Mutating a nanobody against the Rubinisphaera head-to-tail stopper

The target is the head-to-tail stopper from Rubinisphaera: MTLSPQISADMELMLSDWQRPVTYRVVSAERDVAQQRLTETFTDVELQGMVGPVVHEADRRTAGQASNPELEVLVRESDLPADAPQLTDRVVMDGDEYQLRDFQPDARTGLVSLTVVRR

The starting nanobody, numbered sequentially along its chain: QVQLQESGGGLVQAGGSLRLSCAASGSLDSSYFMGWYRQAPGKQREFVAISYNSLRFYAGSVKGRFTISRDNAKNTVYLQMNSLEPEDTAVYYCNVDIDGAEYWGQGTQVTVSA

Backbone model:
């Protein structure tokens, strides 16, 4: 199941016009048995994505009051590192770190929708 | 089989506003992709606005003036067009992807006079 060539071309043009820098952060956690704590290490991948707010019907009444709103980050699947996305991964934008809450690949477009919330 | 019907077009003076509607005969709940395209006489059909999941994209010539939206309770996609210019004169078509099948409306004429 694929989009028509016209729609696919329009999607590519929009991506080129509307994308912005996004840092995709792969997080590895290792247990330090000697100190009984977890140590996080990061591998950062610089890519381009499109970003916008997530507004649900149930949340519309409180959208202006939300203290921790969700954002959607749309990226090309081919730009993601191996084994991504995973819910342990993060996104960094404008100096703020975001936790991945959900993701949805779309084989028709070759894009992945990442739902993120500020940490 | 889903059918799309556009409405809301017409004649408007430059600087005016119109709201186009695209009513679907079936549910839009499973649609990830909705769009508006336009075609002026003698020109190719061109993209105007696309809604993909929660993201909205606009052609450069309409950015800041047009807004795409939808109301799933009414199975309707909207295009709010503000600050209209004569160059916006065209037949406007809605496009929806439902369950992996692509649907197009028959179009509605928008004419913007100087």
């Amino acid at each position: 199941m694929t989009l028509s060539p016209q729609i696919s071309a329009d999607m590519e043009l929009m991506l080129s016009d509307w994308q912005r820098p996004v840092t995709y952060r792969v997080v590895s956690a290792e247990r330090d048995v000697a100190q009984q704590r977890l140590t996080e290490t990061f591998t950062d991948v610089e890519l381009q994505g499109m970003v916008g707010p997530v507004v649900h019907e149930a949340d519309r009444r409180t959208a202006g009051q939300a203290s921790n709103p969700e954002l959607e980050v749309l990226v090309r699947e081919s730009d993601l590192p191996a084994d991504a996305p995973q819910l342990t991964d993060r996104v960094v934008m404008d100096g703020d770190e975001y936790q991945l809450r959900d993701f949805q690949p779309d084989a028709r477009t070759g894009l992945v929708s990442l739902t993120v919330v500020r940490r | 089989q889903v059918q799309l019907q556009e409405s809301g077009g017409g004649l408007v003076q430059a600087g005016g506003s119109l709201r186009l509607s695209c009513a679907a005969s079936g549910s839009l709940d499973s649609s990830y992709f909705m769009g508006w395209y336009r075609q002026a006489p003698g020109k190719q059909r061109e993209f105007v606005a696309i809604s993909y999941n929660s993201l909205r994209f606009y052609a450069g010539s309409v950015k800041g003036r047009f807004t795409i939206s939808r109301d799933n309770a009414k199975n309707t996609v909207y295009l709010q067009m503000n600050s209209l210019e004569p160059e916006d004169t065209a037949v406007y078509y809605c496009n929806v992807d439902i369950d992996g099948a692509e649907y197009w409306g028959q179009g509605t004429q928008v004419t913007v006079s100087a």

All structures and outcomes here come from a model's predictions, not from measurements.

Trial 1. In the binder's CDR2, Asn53 lies against target Glu72 and hydrogen bonds to it. What does N53D do?

Result: The variant is a poorer predicted binder, and the starting design remains the baseline. The model cannot place it reliably. Aspartate lacks the amide that can donate a hydrogen bond to Glu72, a likely cost, and its negative charge may add to the problem.

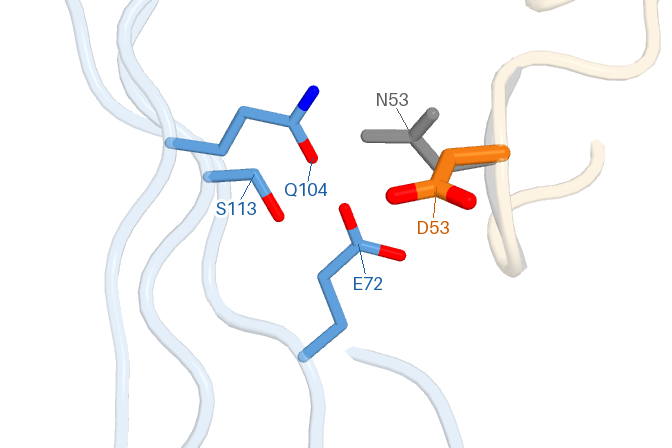
N53D beside target Glu72, Gln104 and Ser113, with the old side chain gray, the new one orange and target residues blue. Throughout, dashed lines are the polar contacts of just the one model drawn; the text counts only contacts that most of the models share.

Trial 2. Binder Phe33, in CDR1, rests on target Ile7 and Met11. How does F33S fare?

Result: By the model, it is less likely to bind, so Phe33 stays. No dependable pose emerges. A small, polar serine probably cannot cover the hydrophobic surface that the ring covers.

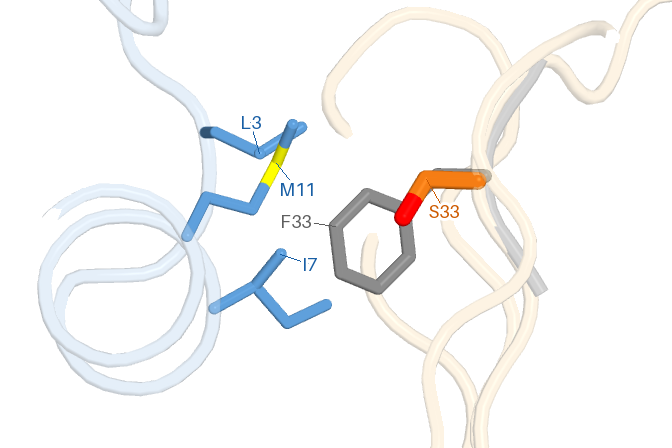
F33S with target Leu3, Ile7 and Met11.

Trial 3. Arg56 in the binder's CDR2 has no consistent contact with the target. What follows from R56K?

Result: Predicted binding is about the same, and the baseline is kept. Lys56 also finds no steady partner, while binder Ser54 loses its contact with target Val54. Exchanging positive side chains presumably matters little where neither engages the target.

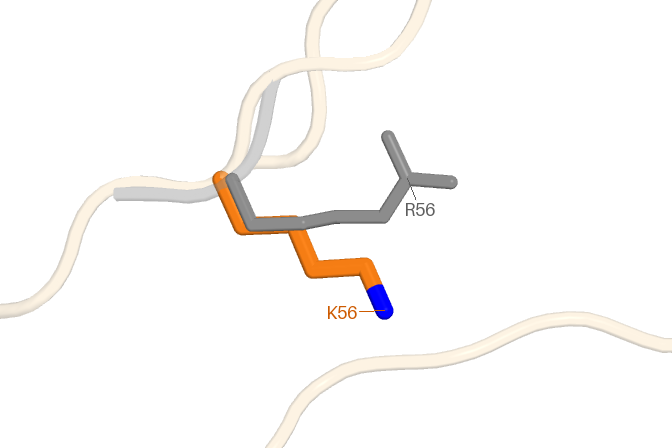
R56K, with no target residue near enough to draw.

Trial 4. Binder Ser54, in CDR2, touches target Val54 and hydrogen bonds to target Glu72 through both backbone and side chain. What happens with S54A?

Result: This is a poorer predicted binder and is set aside. Its placement is uncertain, but alanine removes only the hydroxyl, which suggests that the side chain's hydrogen bond to Glu72 helps anchor the loop.

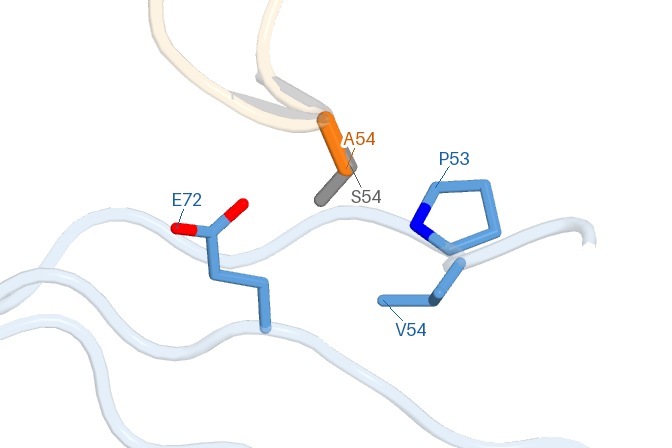
S54A with target Pro53, Val54 and Glu72.

Trial 5. Binder Phe57 in CDR2 contacts target Met14, Trp18 and Met50, while binder Glu102 in CDR3 contacts target Ser4 and Ile7. What do F57N and E102D do together?

Result: The pair gives a better predicted binder and becomes the baseline. Asn57 rests on Trp18 alone, Asp102 grazes target Ser8, and the nanobody shifts on the target. Binder Phe33 leaves target Ile7 and gains Leu15 and Leu111. The salt bridge to target Arg108 passes from binder Asp97 to Asp29, and binder Tyr37 loses its hydrogen bond to target Asp10. The smaller side chains may let the whole interface settle more favorably, though neither mutation can be credited alone.

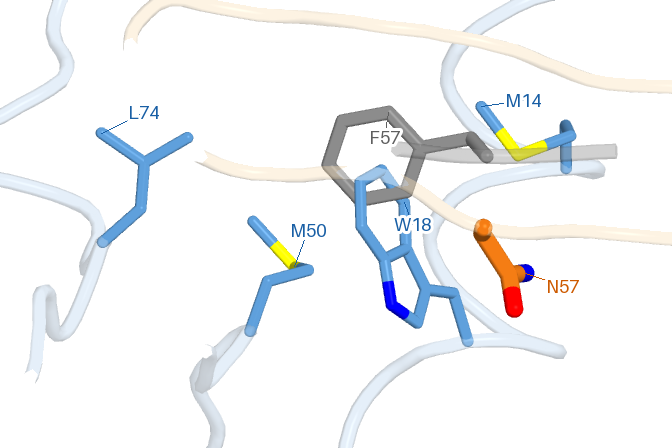
F57N with target Met14, Trp18, Met50 and Leu74.

Trial 6. Asp29 in the binder's CDR1 now forms a salt bridge with target Arg108. How does D29Y compare?

Result: The model finds it about as likely to bind, and Asp29 is retained. Tyr29 lies against Arg108 and hydrogen bonds to it, which plausibly makes up for the lost charge pairing.

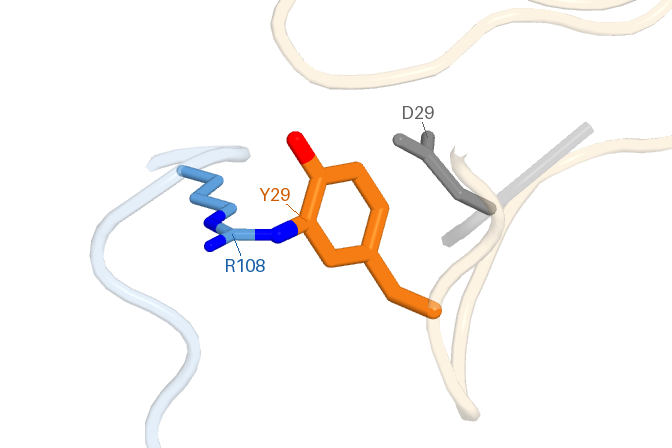
D29Y with target Arg108.

Trial 7. Binder Leu55, in CDR2, sits among target Trp18, Met50, Val51, Gly52, Glu72 and Leu74. What is the effect of L55Y?

Result: It makes a far poorer predicted binder, so leucine stays. The model settles on no trustworthy arrangement. This largely hydrophobic pocket between the target's helix and strands probably fits leucine too closely to accept a longer ring with a polar tip.

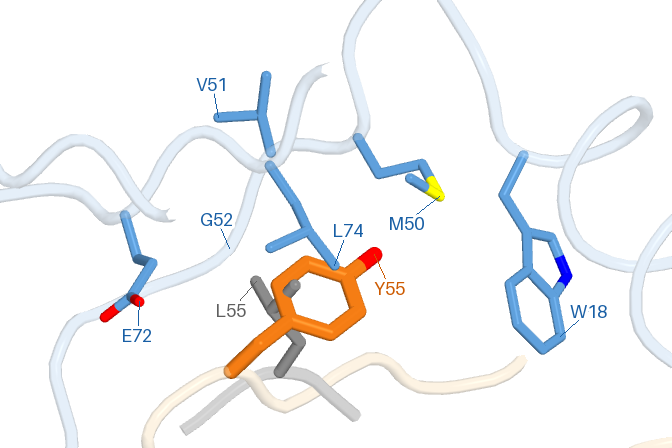
L55Y with target Trp18, Met50, Val51, Gly52, Glu72 and Leu74.

Trial 8. Tyr52 in the binder's CDR2 leans on target Leu74 and Leu111. What does Y52N bring?

Result: Binding becomes much less likely, by the model, and the mutation is dropped. There is no reliable pose to inspect. Asparagine is presumably too short and polar to replace an aromatic ring against these leucines.

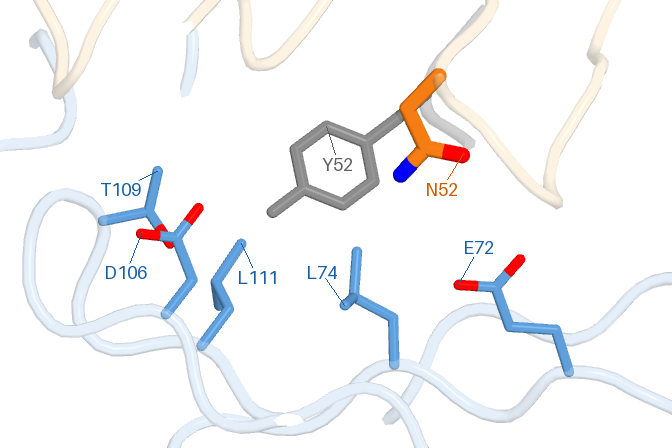
Y52N with target Glu72, Leu74, Asp106, Thr109 and Leu111.

Trial 9. In the binder's CDR3, Ala101 has no regular target partner and Asp102 only brushes target Ser8. How do A101P and D102T fare together?

Result: The double mutant is a poorer predicted binder, and the baseline stands. Its position on the target is unresolved. Proline may constrain the loop, or threonine may suit the surface less well than aspartate, but the trial cannot separate these effects.

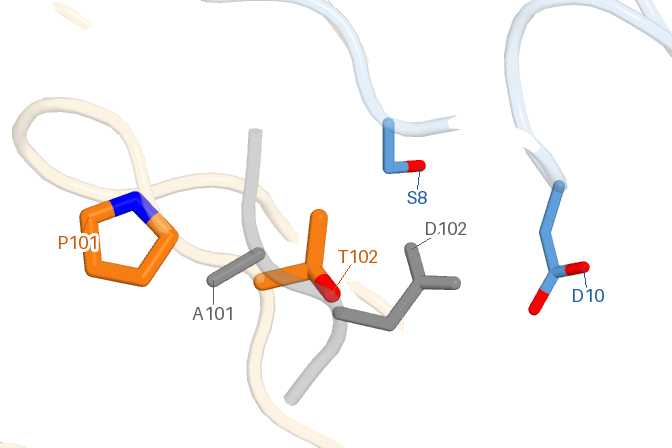
A101P and D102T with target Ser8 and Asp10.

Trial 10. Binder Asp99, in CDR3, lies against target Arg108 and forms a salt bridge with it. What happens with D99L?

Result: Predicted binding is essentially unchanged, and Asp99 stays. Leu99 still touches Arg108, while binder Phe33 loses contact with target Leu15. The salt bridge appears dispensable, perhaps because leucine compensates by packing along the arginine.

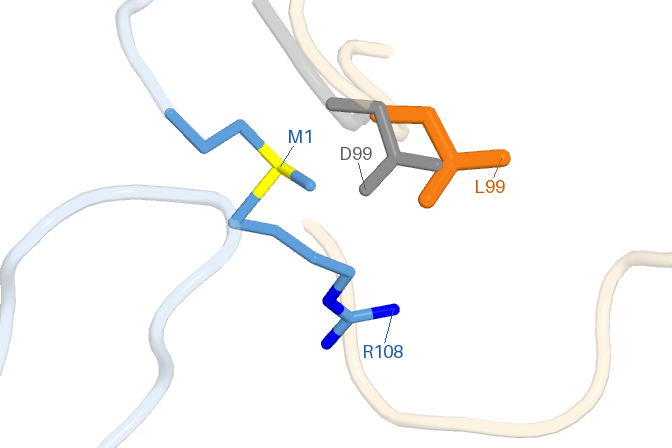
D99L with target Met1 and Arg108.

Trial 11. Ile50 in the binder's CDR2 meets Met11, Met14 and Trp18 on the target's helix. What does I50L do?

Result: The model rates it less likely to bind, so isoleucine is kept. Leu50 touches the same residues, and the contacts therefore do not explain the loss. The different branching of the side chain may matter.

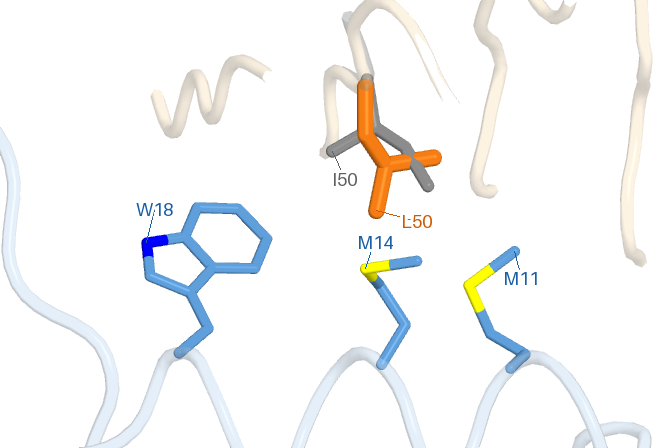
I50L with target Met11, Met14 and Trp18.

Trial 12. Binder Ser31 in CDR1 makes only glancing contact with target Asp106 and Thr109, and binder Asp99 has its salt bridge to target Arg108. What comes of S31I with D99N?

Result: Together they give a poorer predicted binder, and neither is carried forward. The model offers no dependable placement. Since position 99 tolerates leucine, loss of its charge seems an insufficient explanation. Isoleucine may suit the polar surroundings of position 31 badly, but neither mutation is tested alone.

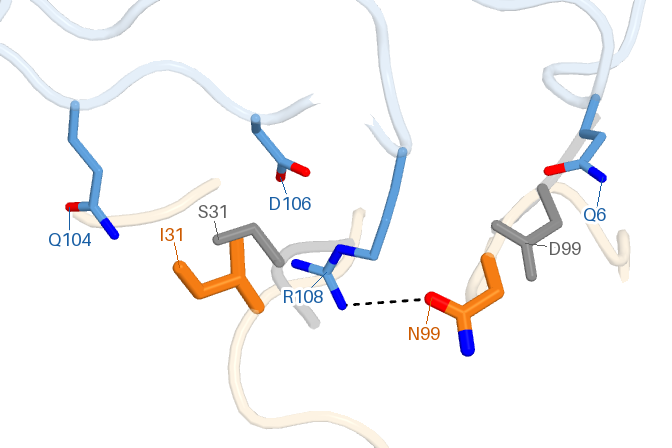
S31I and D99N with target Gln6, Gln104, Asp106 and Arg108.

Trial 13. Binder Ser31 still only skims target Asp106 and Thr109. How does S31R compare?

Result: This variant is more likely to bind, by the model, and becomes the baseline. Arg31 hydrogen bonds to the backbone of target Gln104 and lies against Asp106, although it also approaches the like charge of target Arg108. Binder Tyr32 gains packing and a hydrogen bond with Arg108, while binder Asp99 loses its salt bridge. Arginine's reach and hydrogen bond donors probably let it use polar groups beyond the range of serine.

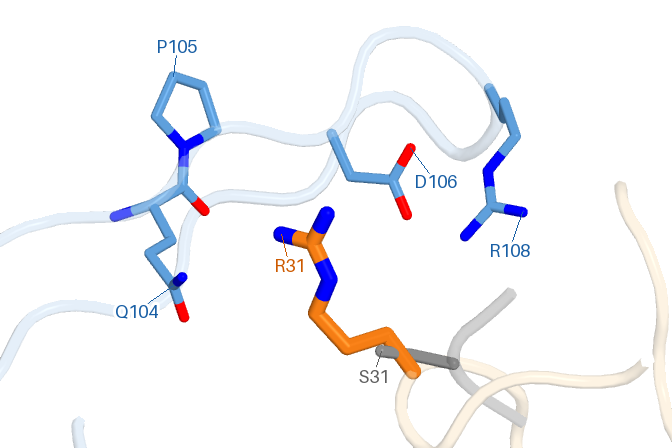
S31R with target Gln104, Pro105, Asp106 and Arg108.

Trial 14. Binder Asn53 continues to touch target Glu72 and hydrogen bond to it. What is the effect of N53K?

Result: The variant is a much poorer predicted binder, and Asn53 stays. It cannot be placed with confidence, despite offering a charge opposite to that of Glu72. With aspartate and lysine both disfavored, the position seems to depend on the size and hydrogen bonding geometry of a neutral amide.

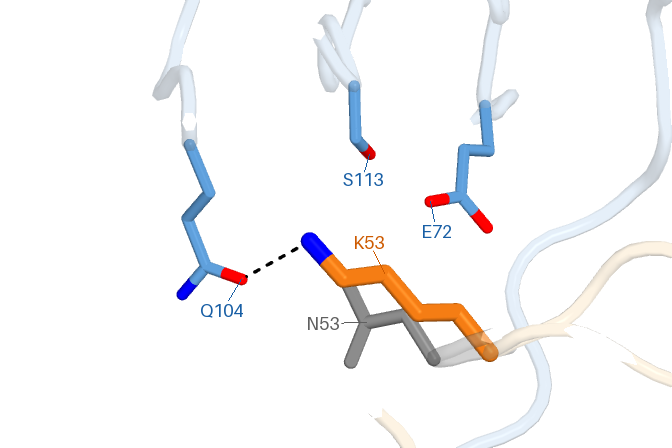
N53K with target Glu72, Gln104 and Ser113.

Trial 15. In this baseline, binder Ile50 rests on target Met14 and Trp18. What follows from I50T?

Result: By the model, it is far less likely to bind, and it is discarded. Thr50 keeps Met14 but loses Trp18. Threonine branches like isoleucine but is smaller and polar. Taken with I50L, this suggests that both hydrophobic bulk and shape count here.

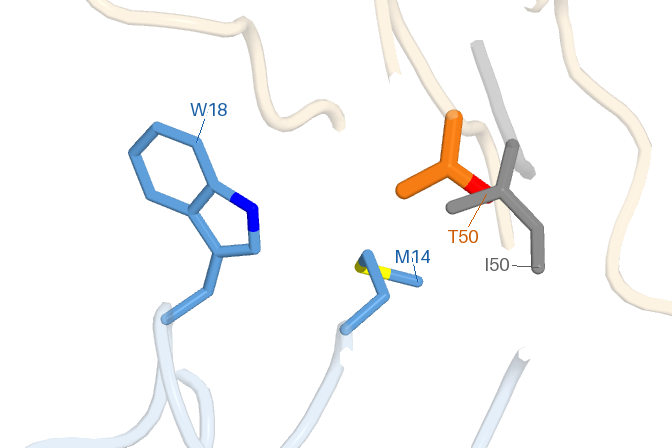
I50T with target Met14 and Trp18.

Trial 16. Binder Ile50 contacts target Met14 and Trp18, and binder Arg56 now lightly touches that tryptophan. What do I50P and R56S do together?

Result: They yield a far poorer predicted binder, leaving the baseline in place. No reliable complex emerges. Proline is a reasonable suspect, since it can distort the backbone and position 50 is sensitive to milder changes, but R56S may contribute.

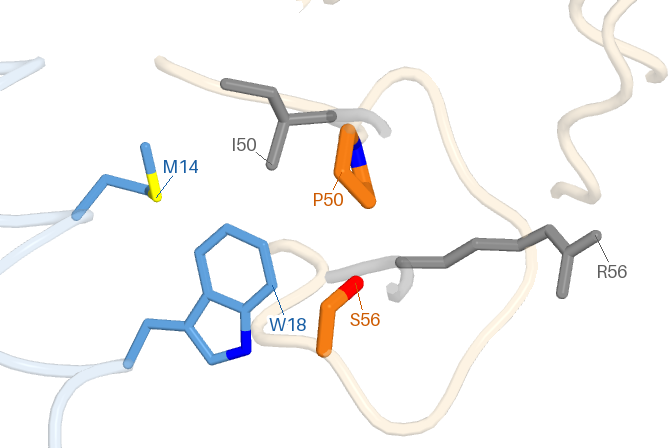
I50P and R56S with target Met14 and Trp18.

Trial 17. Gly100 in the binder's CDR3 makes no lasting contact with the target. How does G100S fare?

Result: It is less likely to bind, according to the model, so glycine remains. Ser100 gains a hydrogen bond between its backbone and that of target Gln6, which does not account for the decline. The loop may need a conformation that glycine adopts more easily.

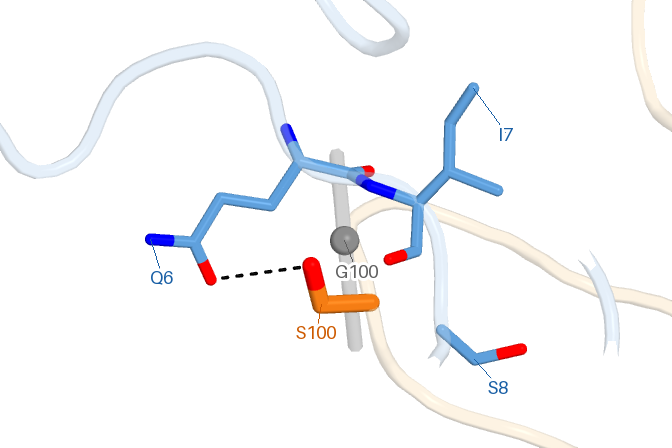
G100S with target Gln6, Ile7 and Ser8.

Trial 18. Binder Asp97, in CDR3, has no steady target partner in the current baseline. What happens with D97F?

Result: The mutation gives a better predicted binder and is kept. Phe97 packs against target Leu3, Ile7 and Met11, probably covering a hydrophobic patch that aspartate cannot use. Binder Ser30 now touches target Arg108, and binder Tyr37 meets target Asp10 and hydrogen bonds to its backbone. Binder Arg31 leaves target Asp106 and the like charge of Arg108, while binder Tyr32 loses its hydrogen bond to Arg108.

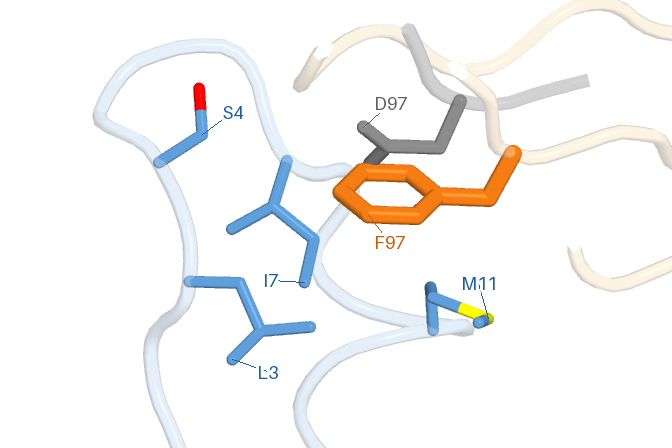
D97F with target Leu3, Ser4, Ile7 and Met11.

The best design overall carries S31R, F57N, D97F and E102D. It is a far better predicted binder than the starting nanobody, and its interface is modelled with confidence.

Its sequence: QVQLQESGGGLVQAGGSLRLSCAASGSLDSRYFMGWYRQAPGKQREFVAISYNSLRNYAGSVKGRFTISRDNAKNTVYLQMNSLEPEDTAVYYCNVFIDGADYWGQGTQVTVSA

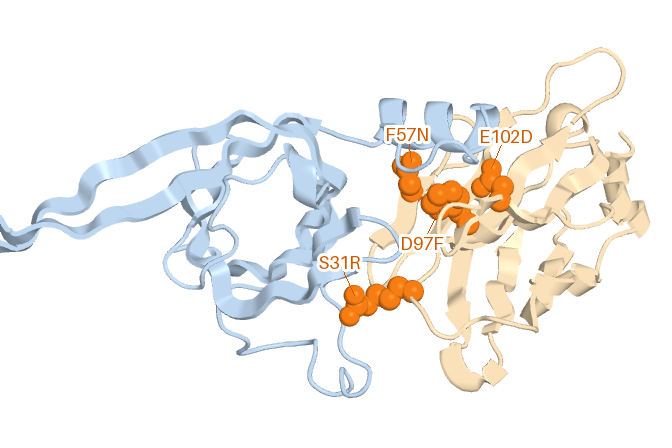
The final complex, with the target pale blue, the binder pale orange and the side chains that differ from the start as orange spheres.

Against this target, the predictions favor closely fitted hydrophobic side chains over its helix and neighboring strands. Binder Ile50 covers target Met11, Met14 and Trp18, and binder Leu55 fills the pocket around target Met50 and Leu74. Aromatic rings are favored over small polar groups at binder positions 33 and 52, and phenylalanine at 97 extends the coverage to target Leu3 and Ile7.

Among polar contacts, the predictions favor small, neutral hydrogen bond donors, binder Asn53 and Ser54, facing target Glu72, and a long donor, binder Arg31, reaching target Gln104. Binder Asn57 and Asp102 are favored as a pair, with the latter hydrogen bonding to target Ser8 in the final model. Salt bridges to target Arg108 appear more negotiable, since binder positions 29 and 99 each accept an uncharged replacement that keeps contact.

The changes to avoid in the binder, by these predictions, are a charge of either sign at 53, loss of the hydroxyl at 54, a large ring at 55, small polar residues at 33 or 52, and replacement of Ile50, even by leucine. Glycine at 100 is also favored over serine, despite the extra hydrogen bond that the serine variant makes.